Designing a minibinder against a DUF6483 family protein from Negativibacillus

Target sequence: MAREDFLKRQMEGLIRVYAKLLFNKEYKGEEWEELVPTTPQGEPISLQDDLDRMLSLGEIGQAEDLLFEVLEEAVEQKVSRRECEELVTWFYEQLTRMSDEELHCGDFSREEIIDGQAQALFLCIQTEY

Starting binder, 63 residues: NSLSAEELRSMIHTAKEILQNLEEMYARVAGKDIKMERKIARVIRMAKRLIKELEEELAIVEQ

Predicted starting complex, target first:
């Protein structure tokens, strides 16, 4: 993909996601509510083992956040696109295999799997530009 | 087709306006709705990355 086409697609993607947030009724909620504390990440030997452990504990959003932090660093360091795509594919395959009940208990939805994977894959493309 | 400096500046301007609005949205939900906070934070990072890429391309075009 030419760099100009890539930048245009990224701009269109940003506008689309931003518009979705602007018109999301969940965002327009104004009620104050106490939040669940953030759990610190343990000491992992490998990233995949760490992500697996978080998912087994129902910490789905936290695991996805860790994945994105790792991908953002990988883009900065120009890590192989193939390696990043393999990690992304593996992670979202784990989420796809979860039952609806497991996802719900982790406060996660099938839509969020699709959206998250699309965003993660866009990051992987950036490692080559 | 290549992007002109004028087109890149327009995209940067739009992306920066979006980022400013996202940061305002983030402030309204921070500490109140952790799920929405995370969604907004991801889009903020996406916007910042895009602005960086656009500014780098603009620098190349203006050489």
């Amino acid at each position: 993909m030419a760099r100009e086409d890539f930048l245009k697609r990224q701009m269109e993607g940003l506008i689309r996601v931003y518009a979705k947030l602007l018109f999301n009724k969940e965002y327009k909620g104004e009620e104050w509510e106490e939040l669940v504390p953030t759990t610190p990440q343990g000491e992992p030997i490998s990233l995949q083992d760490d992500l697996d452990r978080m998912l087994s504990l129902g910490e789905i959003g936290q695991a996805e956040d860790l994945l994105f932090e790792v991908l953002e660093e990988a883009v900065e360091q120009k890590v192989s696109r193939r390696e990043c795509e393999e990690l992304v594919t593996w992670f979202y395959e784990q989420l796809t295999r979860m039952s609806d009940e497991e996802l719900h208990c982790g406060d996660f939805s099938r839509e969020e799997i699709i959206d998250g994977q699309a965003q993660a894959l866009f990051l992987c493309i950036q490692t080559e530009y | 087709n290549s992007l002109s400096a004028e087109e890149l500046r327009s995209m940067i301007h739009t992306a920066k306006e979006i980022l400013q609005n996202l940061e305002e949205m983030y402030a309204r939900v921070a500490g109140k709705d952790i799920k929405m906070e995370r969604k907004i934070a991801r889009v903020i990072r996406m916007a910042k990355r895009l602005i960086k890429e656009l500014e780098e391309e603009l620098a190349i075009v203006e050489q």

Nothing here has been tested in a laboratory, so every structure and every effect on binding is a computed prediction.

The first candidate has R to K at position 45, where the arginine forms a salt bridge with target E72, and M to R at position 46, where the methionine rests on target L14. Keep or toss? Either: predicted binding is about the same, so the starting design remains the incumbent. The binder shifts, both new side chains only graze the target, and a new salt bridge from binder K35 to target E73 may offset the losses.

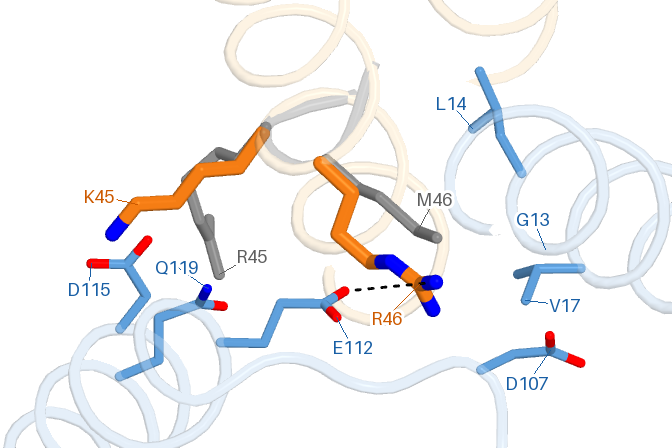
Substitutions at 45 and 46 near target L14, D107 and D115, with old side chains gray, new ones orange and target residues blue. These views use one predicted model apiece and draw its polar contacts as dashes; the discussion ignores those that don't recur across predictions.

How would S to P at position 2, E to Y at 24 and M to R at 46 change the interaction? The serine touches target E4, the glutamate has no steady partner, and the methionine lies against target L14. They are predicted to strengthen it, and this candidate becomes the incumbent. In a shifted pose, binder Y24 meets target L35, binder R46 meets target G13, and the proline brushes target E4. The added aromatic contact may help, though no substitution is isolated.

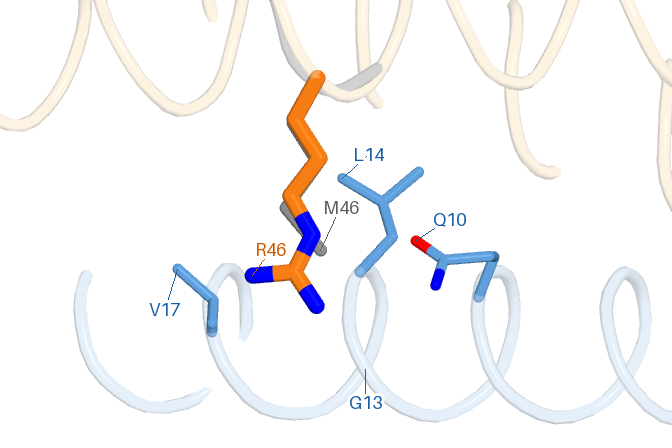
M to R at 46, with target Q10, G13, L14 and V17.

Binder E17 touches target P37 and hydrogen-bonds to T38, while binder L50 sits against target Q10, M11 and L14. Do E to R at position 17 and L to I at 50 compromise binding? Yes, predicted binding falls below the incumbent's. The pose moves, the arginine finds no lasting partner and the isoleucine misses target M11, so either loss could be responsible.

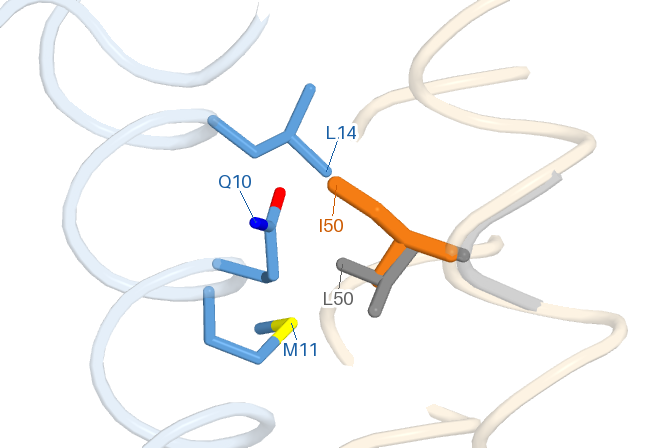
L to I at 50, with target Q10, M11 and L14.

Binder T14 touches target M11 and hydrogen-bonds to the backbone of T38; binder M25 contacts target L21, L22, W32 and L35. After T to A at position 14 and M to F at 25, how well does the binder bind? Probably less well, with no reliable pose predicted. Alanine lacks the hydrogen-bonding hydroxyl, and a rigid ring may fit poorly where flexible methionine lay.

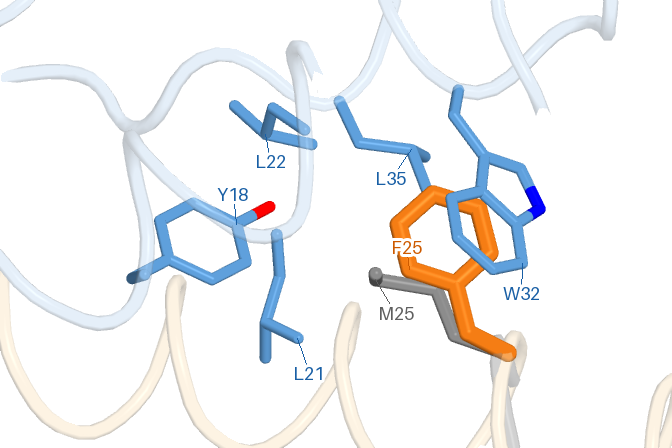
M to F at 25, with target L21, L22, W32 and L35.

Do K to V at position 35, R to V at 38, R to K at 45 and K to R at 52 hurt binding? None of the old residues holds a steady target contact in the incumbent. No, they are predicted to help greatly, and all pass into the new incumbent. The binder resettles with V35 on target Q126 and V38 on target F122 and L123. Binder K45 forms salt bridges with target E64 and E112, and binder R52 with target D107. Hydrophobic packing and charge pairing plausibly combine, since lysine at 45 brought no gain in the first candidate.

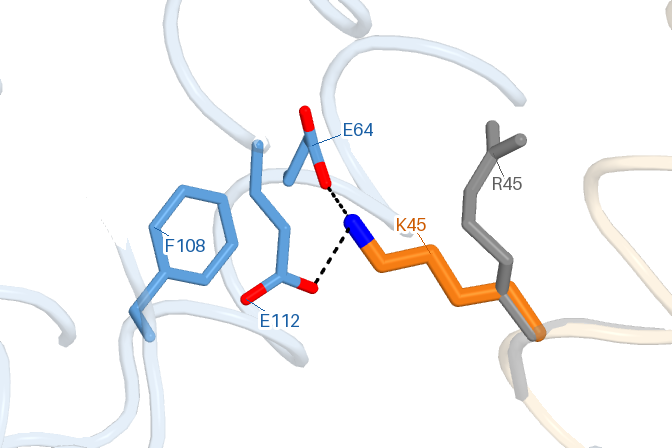
R to K at 45, with target E64, F108 and E112.

Consider P to A at position 2, V to M at 38 and K to Y at 39. The proline grazes target E4, the valine contacts target F122 and L123, and the lysine touches target E72 and pairs with E76. Keep or toss? Toss; predicted binding worsens sharply. The tyrosine reaches target V17, L21, E72 and L123 but cannot replace the salt bridge, and the methionine loses the valine's packing. Those losses seem to outweigh the added contacts.

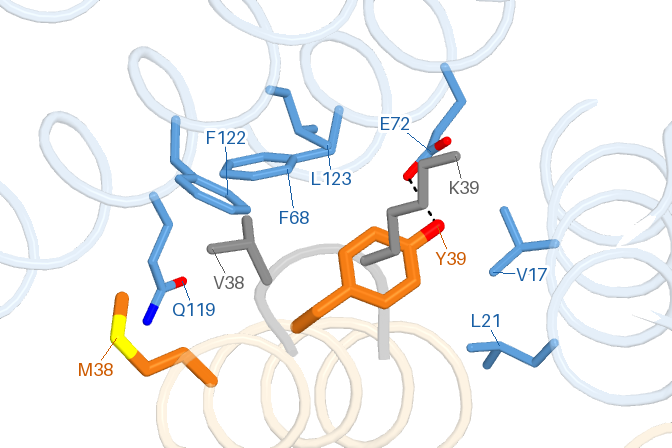
Substitutions at 38 and 39, with target L21, E72, F122 and L123.

How would K to V at position 39 and R to G at 49 change the interaction? The lysine pairs with target E76; the arginine pairs with target D65 and hydrogen-bonds to the backbone of G61. They are expected to weaken it greatly. The pose shifts, the valine only skims target L21, and the glycine holds nothing steadily. Losing both salt bridges is a likely cause, and glycine may also loosen the helix.

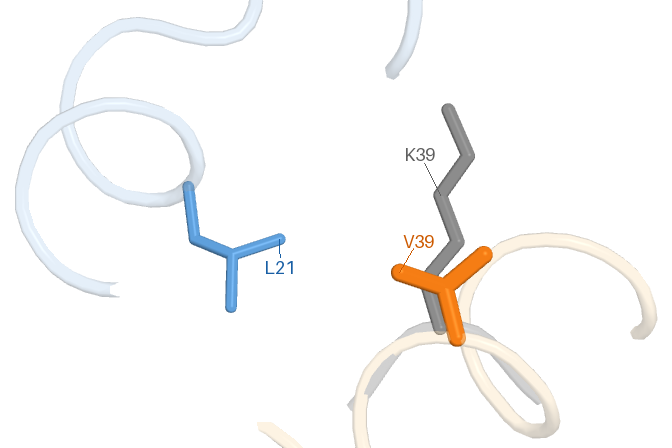
K to V at 39, beside target L21.

Binder L22 lies against target Y18, and binder I40 against target L21. Do L to A at position 22 and I to A at 40 compromise binding? No, the prediction improves, making this the incumbent. Binder A40 still contacts target L21, which A22 grazes. Binder V38 gains target F68 and binder V43 gains target Y18, suggesting that smaller side chains let the helices settle more snugly.

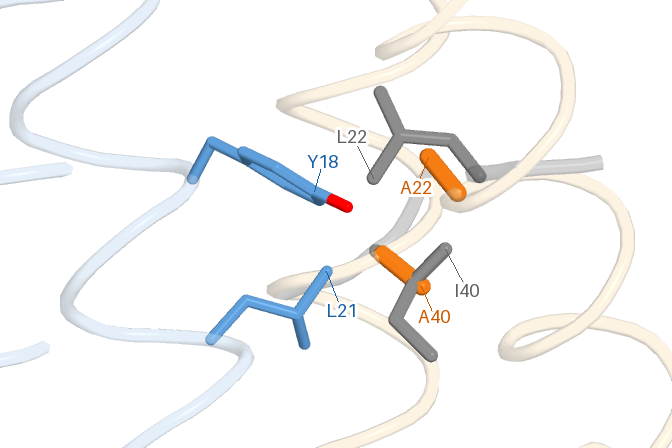
Substitutions at 22 and 40, with target Y18 and L21.

After L to E at position 3, A to E at 41 and R to F at 52, how well does the binder bind? The leucine contacts target E4, L7 and K8, the alanine grazes target Q119, and the arginine pairs with target D107. Probably far less well. Binder E3 and F52 have no steady partners, and E41 still only brushes the target. The loss of both a hydrophobic contact and a salt bridge could explain it.

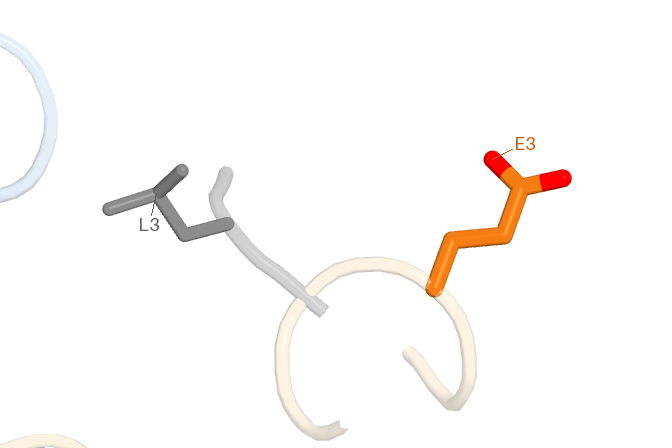
L to E at 3, with no target residue close enough to show.

Do P to S at position 2, K to I at 39, A to I at 40 and R to K at 49 hurt binding? In that order, the old residues graze target E4, engage target N24, E72 and E76, touch target L21, and hold target G61 and D65. Yes, predicted binding suffers badly, and no dependable pose emerges. Removing the charge at 39 and restoring bulk at 40 are both suspects.

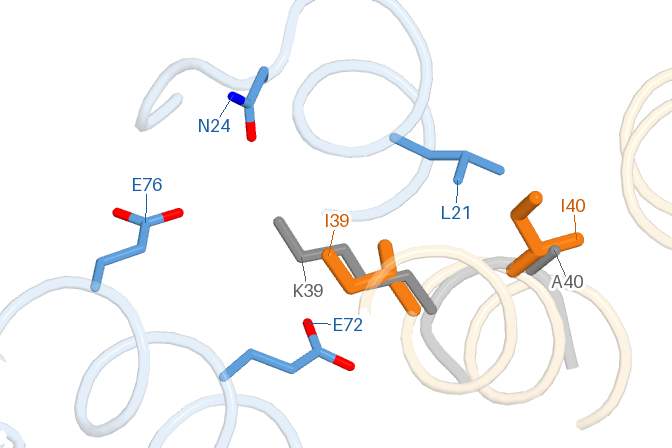
Substitutions at 39 and 40, with target L21, N24, E72 and E76.

Take R to K at position 42, K to R at 45, L to R at 50 and E to R at 57. Binder R42 pairs with target E64 and D65, binder K45 with target E64 and E112, and binder E57 with target R3; binder L50 contacts target Q10, M11 and L14. Keep or toss? Toss; predicted binding is far worse and the pose uncertain. Arginine at 50 would put charge on a largely hydrophobic patch, and at 57 it could repel target R3.

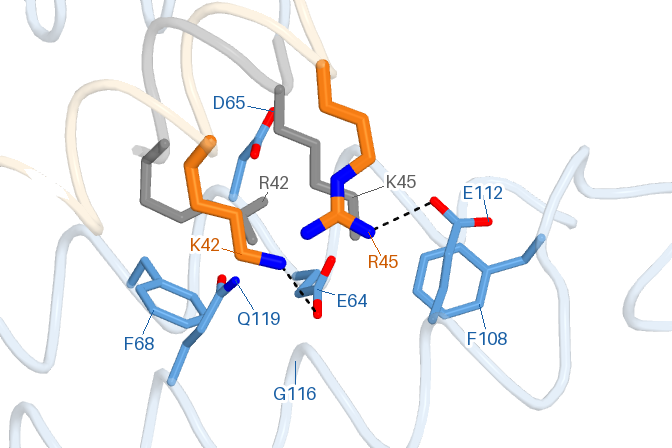
Substitutions at 42 and 45, with target E64, D65, F68 and E112.

How would M to E at position 11, M to L at 36, R to K at 42 and R to P at 46 change the interaction? The methionines touch target M11 and L21 respectively; binder R42 pairs with target E64 and D65, and binder R46 with target D65 and E69. They would probably weaken it severely, and no trustworthy pose is found. Proline tends to break helices, and glutamate is a poor partner for the target's methionine.

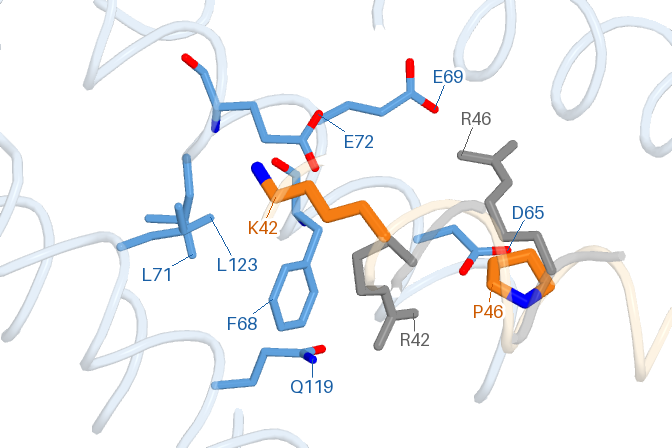
Substitutions at 42 and 46, with target D65, F68 and E69.

Do M to F at position 25, R to E at 42 and R to M at 46 compromise binding? The methionine rests on target L21 and L22, and the arginines between them pair with target E64, D65 and E69. Yes, heavily, by prediction. In a shifted pose the phenylalanine contacts target L21 and K25, binder M46 lies on target G13, L14 and V17, and the glutamate has no stable partner. Leaving the target's acidic patch without these arginines probably accounts for much of the drop.

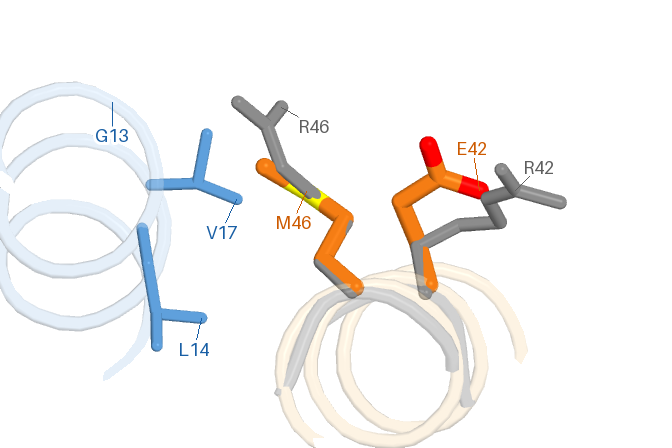
Substitutions at 42 and 46, with target G13, L14 and V17.

Binder V35 touches target Q126, binder A40 touches target L21, and binder E53 grazes target R3, F6, L7 and Q62. After V to E at position 35, A to I at 40 and E to A at 53, how well does the binder bind? Probably much less well. The glutamate only brushes target V75 and Q126, and the alanine makes little contact. The isoleucine still meets target L21, but binder K39 loses its salt bridge to target E76, perhaps displaced by added bulk or nearby negative charge.

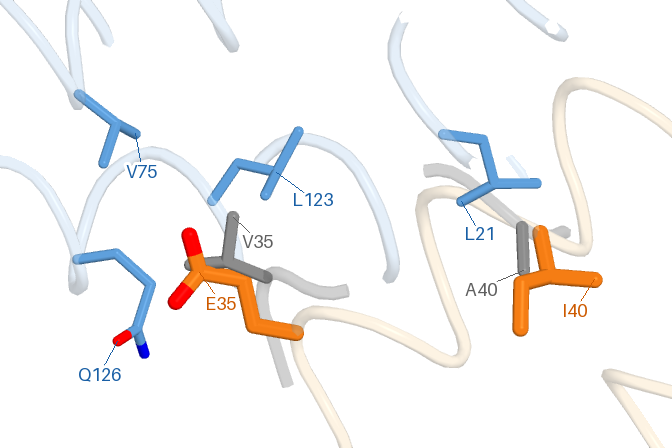
Substitutions at 35 and 40, with target L21, V75 and Q126.

Do P to D at position 2 and R to Y at 46 hurt binding? The proline skims target E4, while the arginine lies on target V17 and pairs with D65 and E69. Yes, a large loss is predicted, with no credible pose. Tyrosine cannot form those salt bridges, and aspartate may repel target E4.

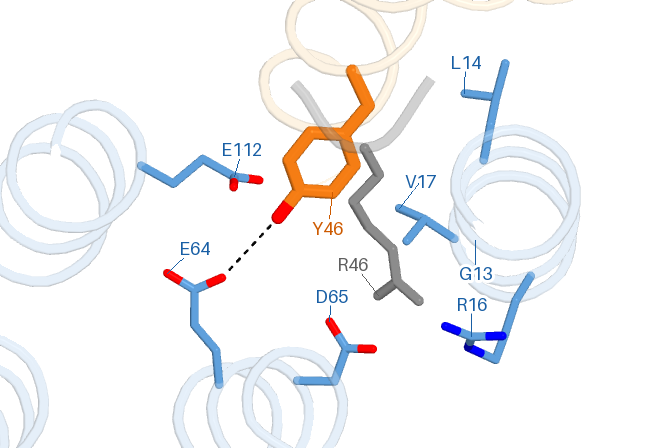
R to Y at 46, with target R16, V17, E64 and D65.

Another candidate has T to V at position 14, K to N at 39 and L to H at 50. The threonine touches target M11, the lysine engages target N24, E72 and E76, and the leucine contacts target Q10, M11 and L14. Keep or toss? Toss; modelled binding falls steeply. The valine keeps its contact, but the asparagine forms no salt bridge. The histidine hydrogen-bonds to the backbone of target M11 while losing L14, apparently a poor exchange.

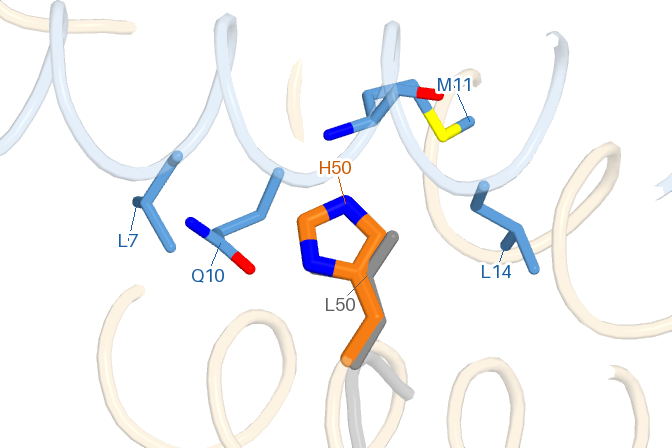
L to H at 50, with target L7, Q10, M11 and L14.

How would V to K at position 35, K to R at 45, R to M at 46 and R to K at 52 change the interaction? In order, the old residues contact target Q126, E64 and E112, D65 and E69, and D107. They are predicted to weaken it greatly. Binder K52 keeps target D107, but binder R45 retains only target E64, and binder K35 merely grazes target V75. The methionine lies on target G13, L14, V17 and D65, packing that seems not to repay the lost salt bridges.

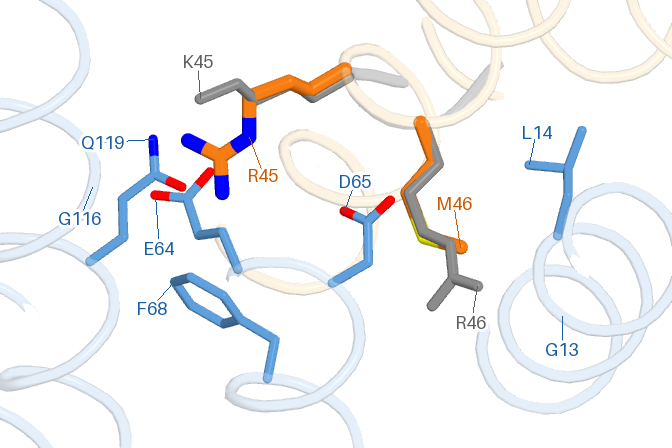
Substitutions at 45 and 46, with target G13, L14, E64 and D65.

Do N to R at position 21, M to R at 36, K to E at 39 and R to E at 52 compromise binding? The asparagine hydrogen-bonds to target Y18, the methionine touches target L21, and the lysine and arginine pair with target E76 and D107 respectively. Yes, the prediction is far worse, and no convincing pose appears. Both charge reversals would set acid against acid, a likely source of repulsion.

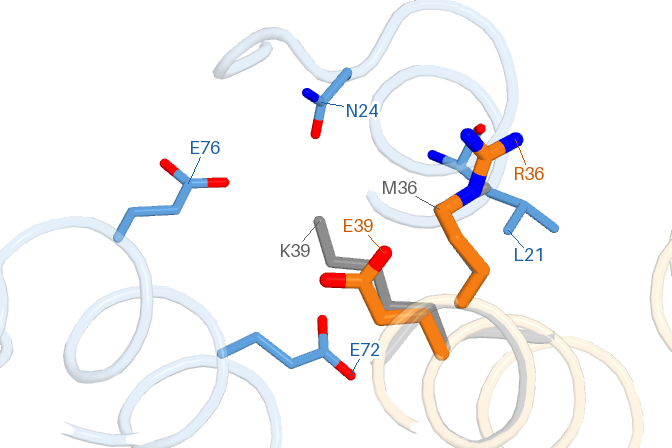
Substitutions at 36 and 39, with target L21, N24, E72 and E76.

After N to G at position 1, L to F at 3, K to N at 39 and R to E at 46, how well does the binder bind? The asparagine grazes target E4, the leucine contacts target E4, L7 and K8, the lysine pairs with target E76, and the arginine with target D65 and E69. Probably far less well. The pose shifts, the phenylalanine misses target K8, and neither binder N39 nor E46 forms a salt bridge. Losing positive charge opposite the target's acids is again the likely explanation.

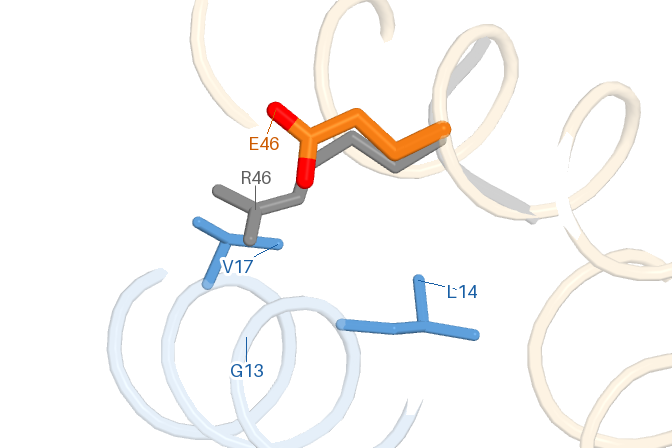
R to E at 46, with target G13, L14 and V17.

The best design overall is the candidate that introduced alanines at 22 and 40, which also inherits P2, Y24, V35, V38, K45, R46 and R52. It is predicted to bind far better than the start, with a confidently modelled interface.

Final sequence: NPLSAEELRSMIHTAKEILQNAEYMYARVAGKDIVMEVKAARVIKRAKRLIRELEEELAIVEQ

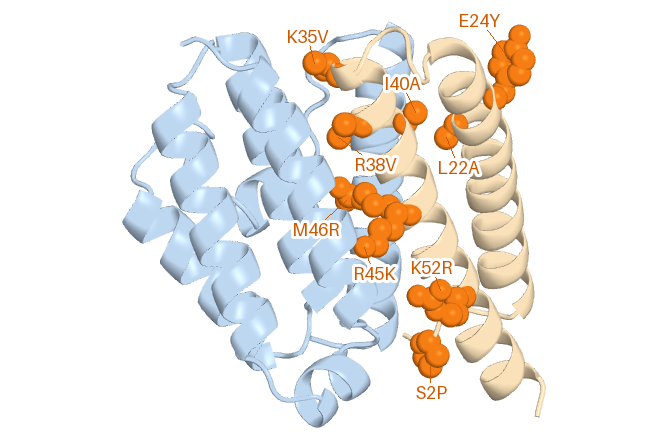
The final complex, target pale blue and binder pale orange, with side chains that differ from the start as orange spheres.

The predictions favor a row of positive side chains on the binder's second helix: K39 facing target E76, R42 facing E64 and D65, K45 facing E64 and E112, R46 facing D65 and E69, R49 facing D65, and R52 facing D107. Alongside, they favor hydrophobic packing. Binder L3, M11, I18, M25, V43, L50 and L54 cover the target's stripe of L7, M11, L14, V17, Y18, L21 and L22, while binder I34, V35 and V38 meet the patch around target F68, F122, L123 and Q126. At the edges, binder N21 hydrogen-bonds to target Y18 and binder E57 pairs with target R3.

They also favor small side chains at binder positions 22 and 40, and weigh against neutralizing or reversing the positive row, placing charge at 3 or 35, replacing L50, or putting proline inside the helix. Because every candidate combines substitutions, these preferences are inferred from patterns rather than established position by position.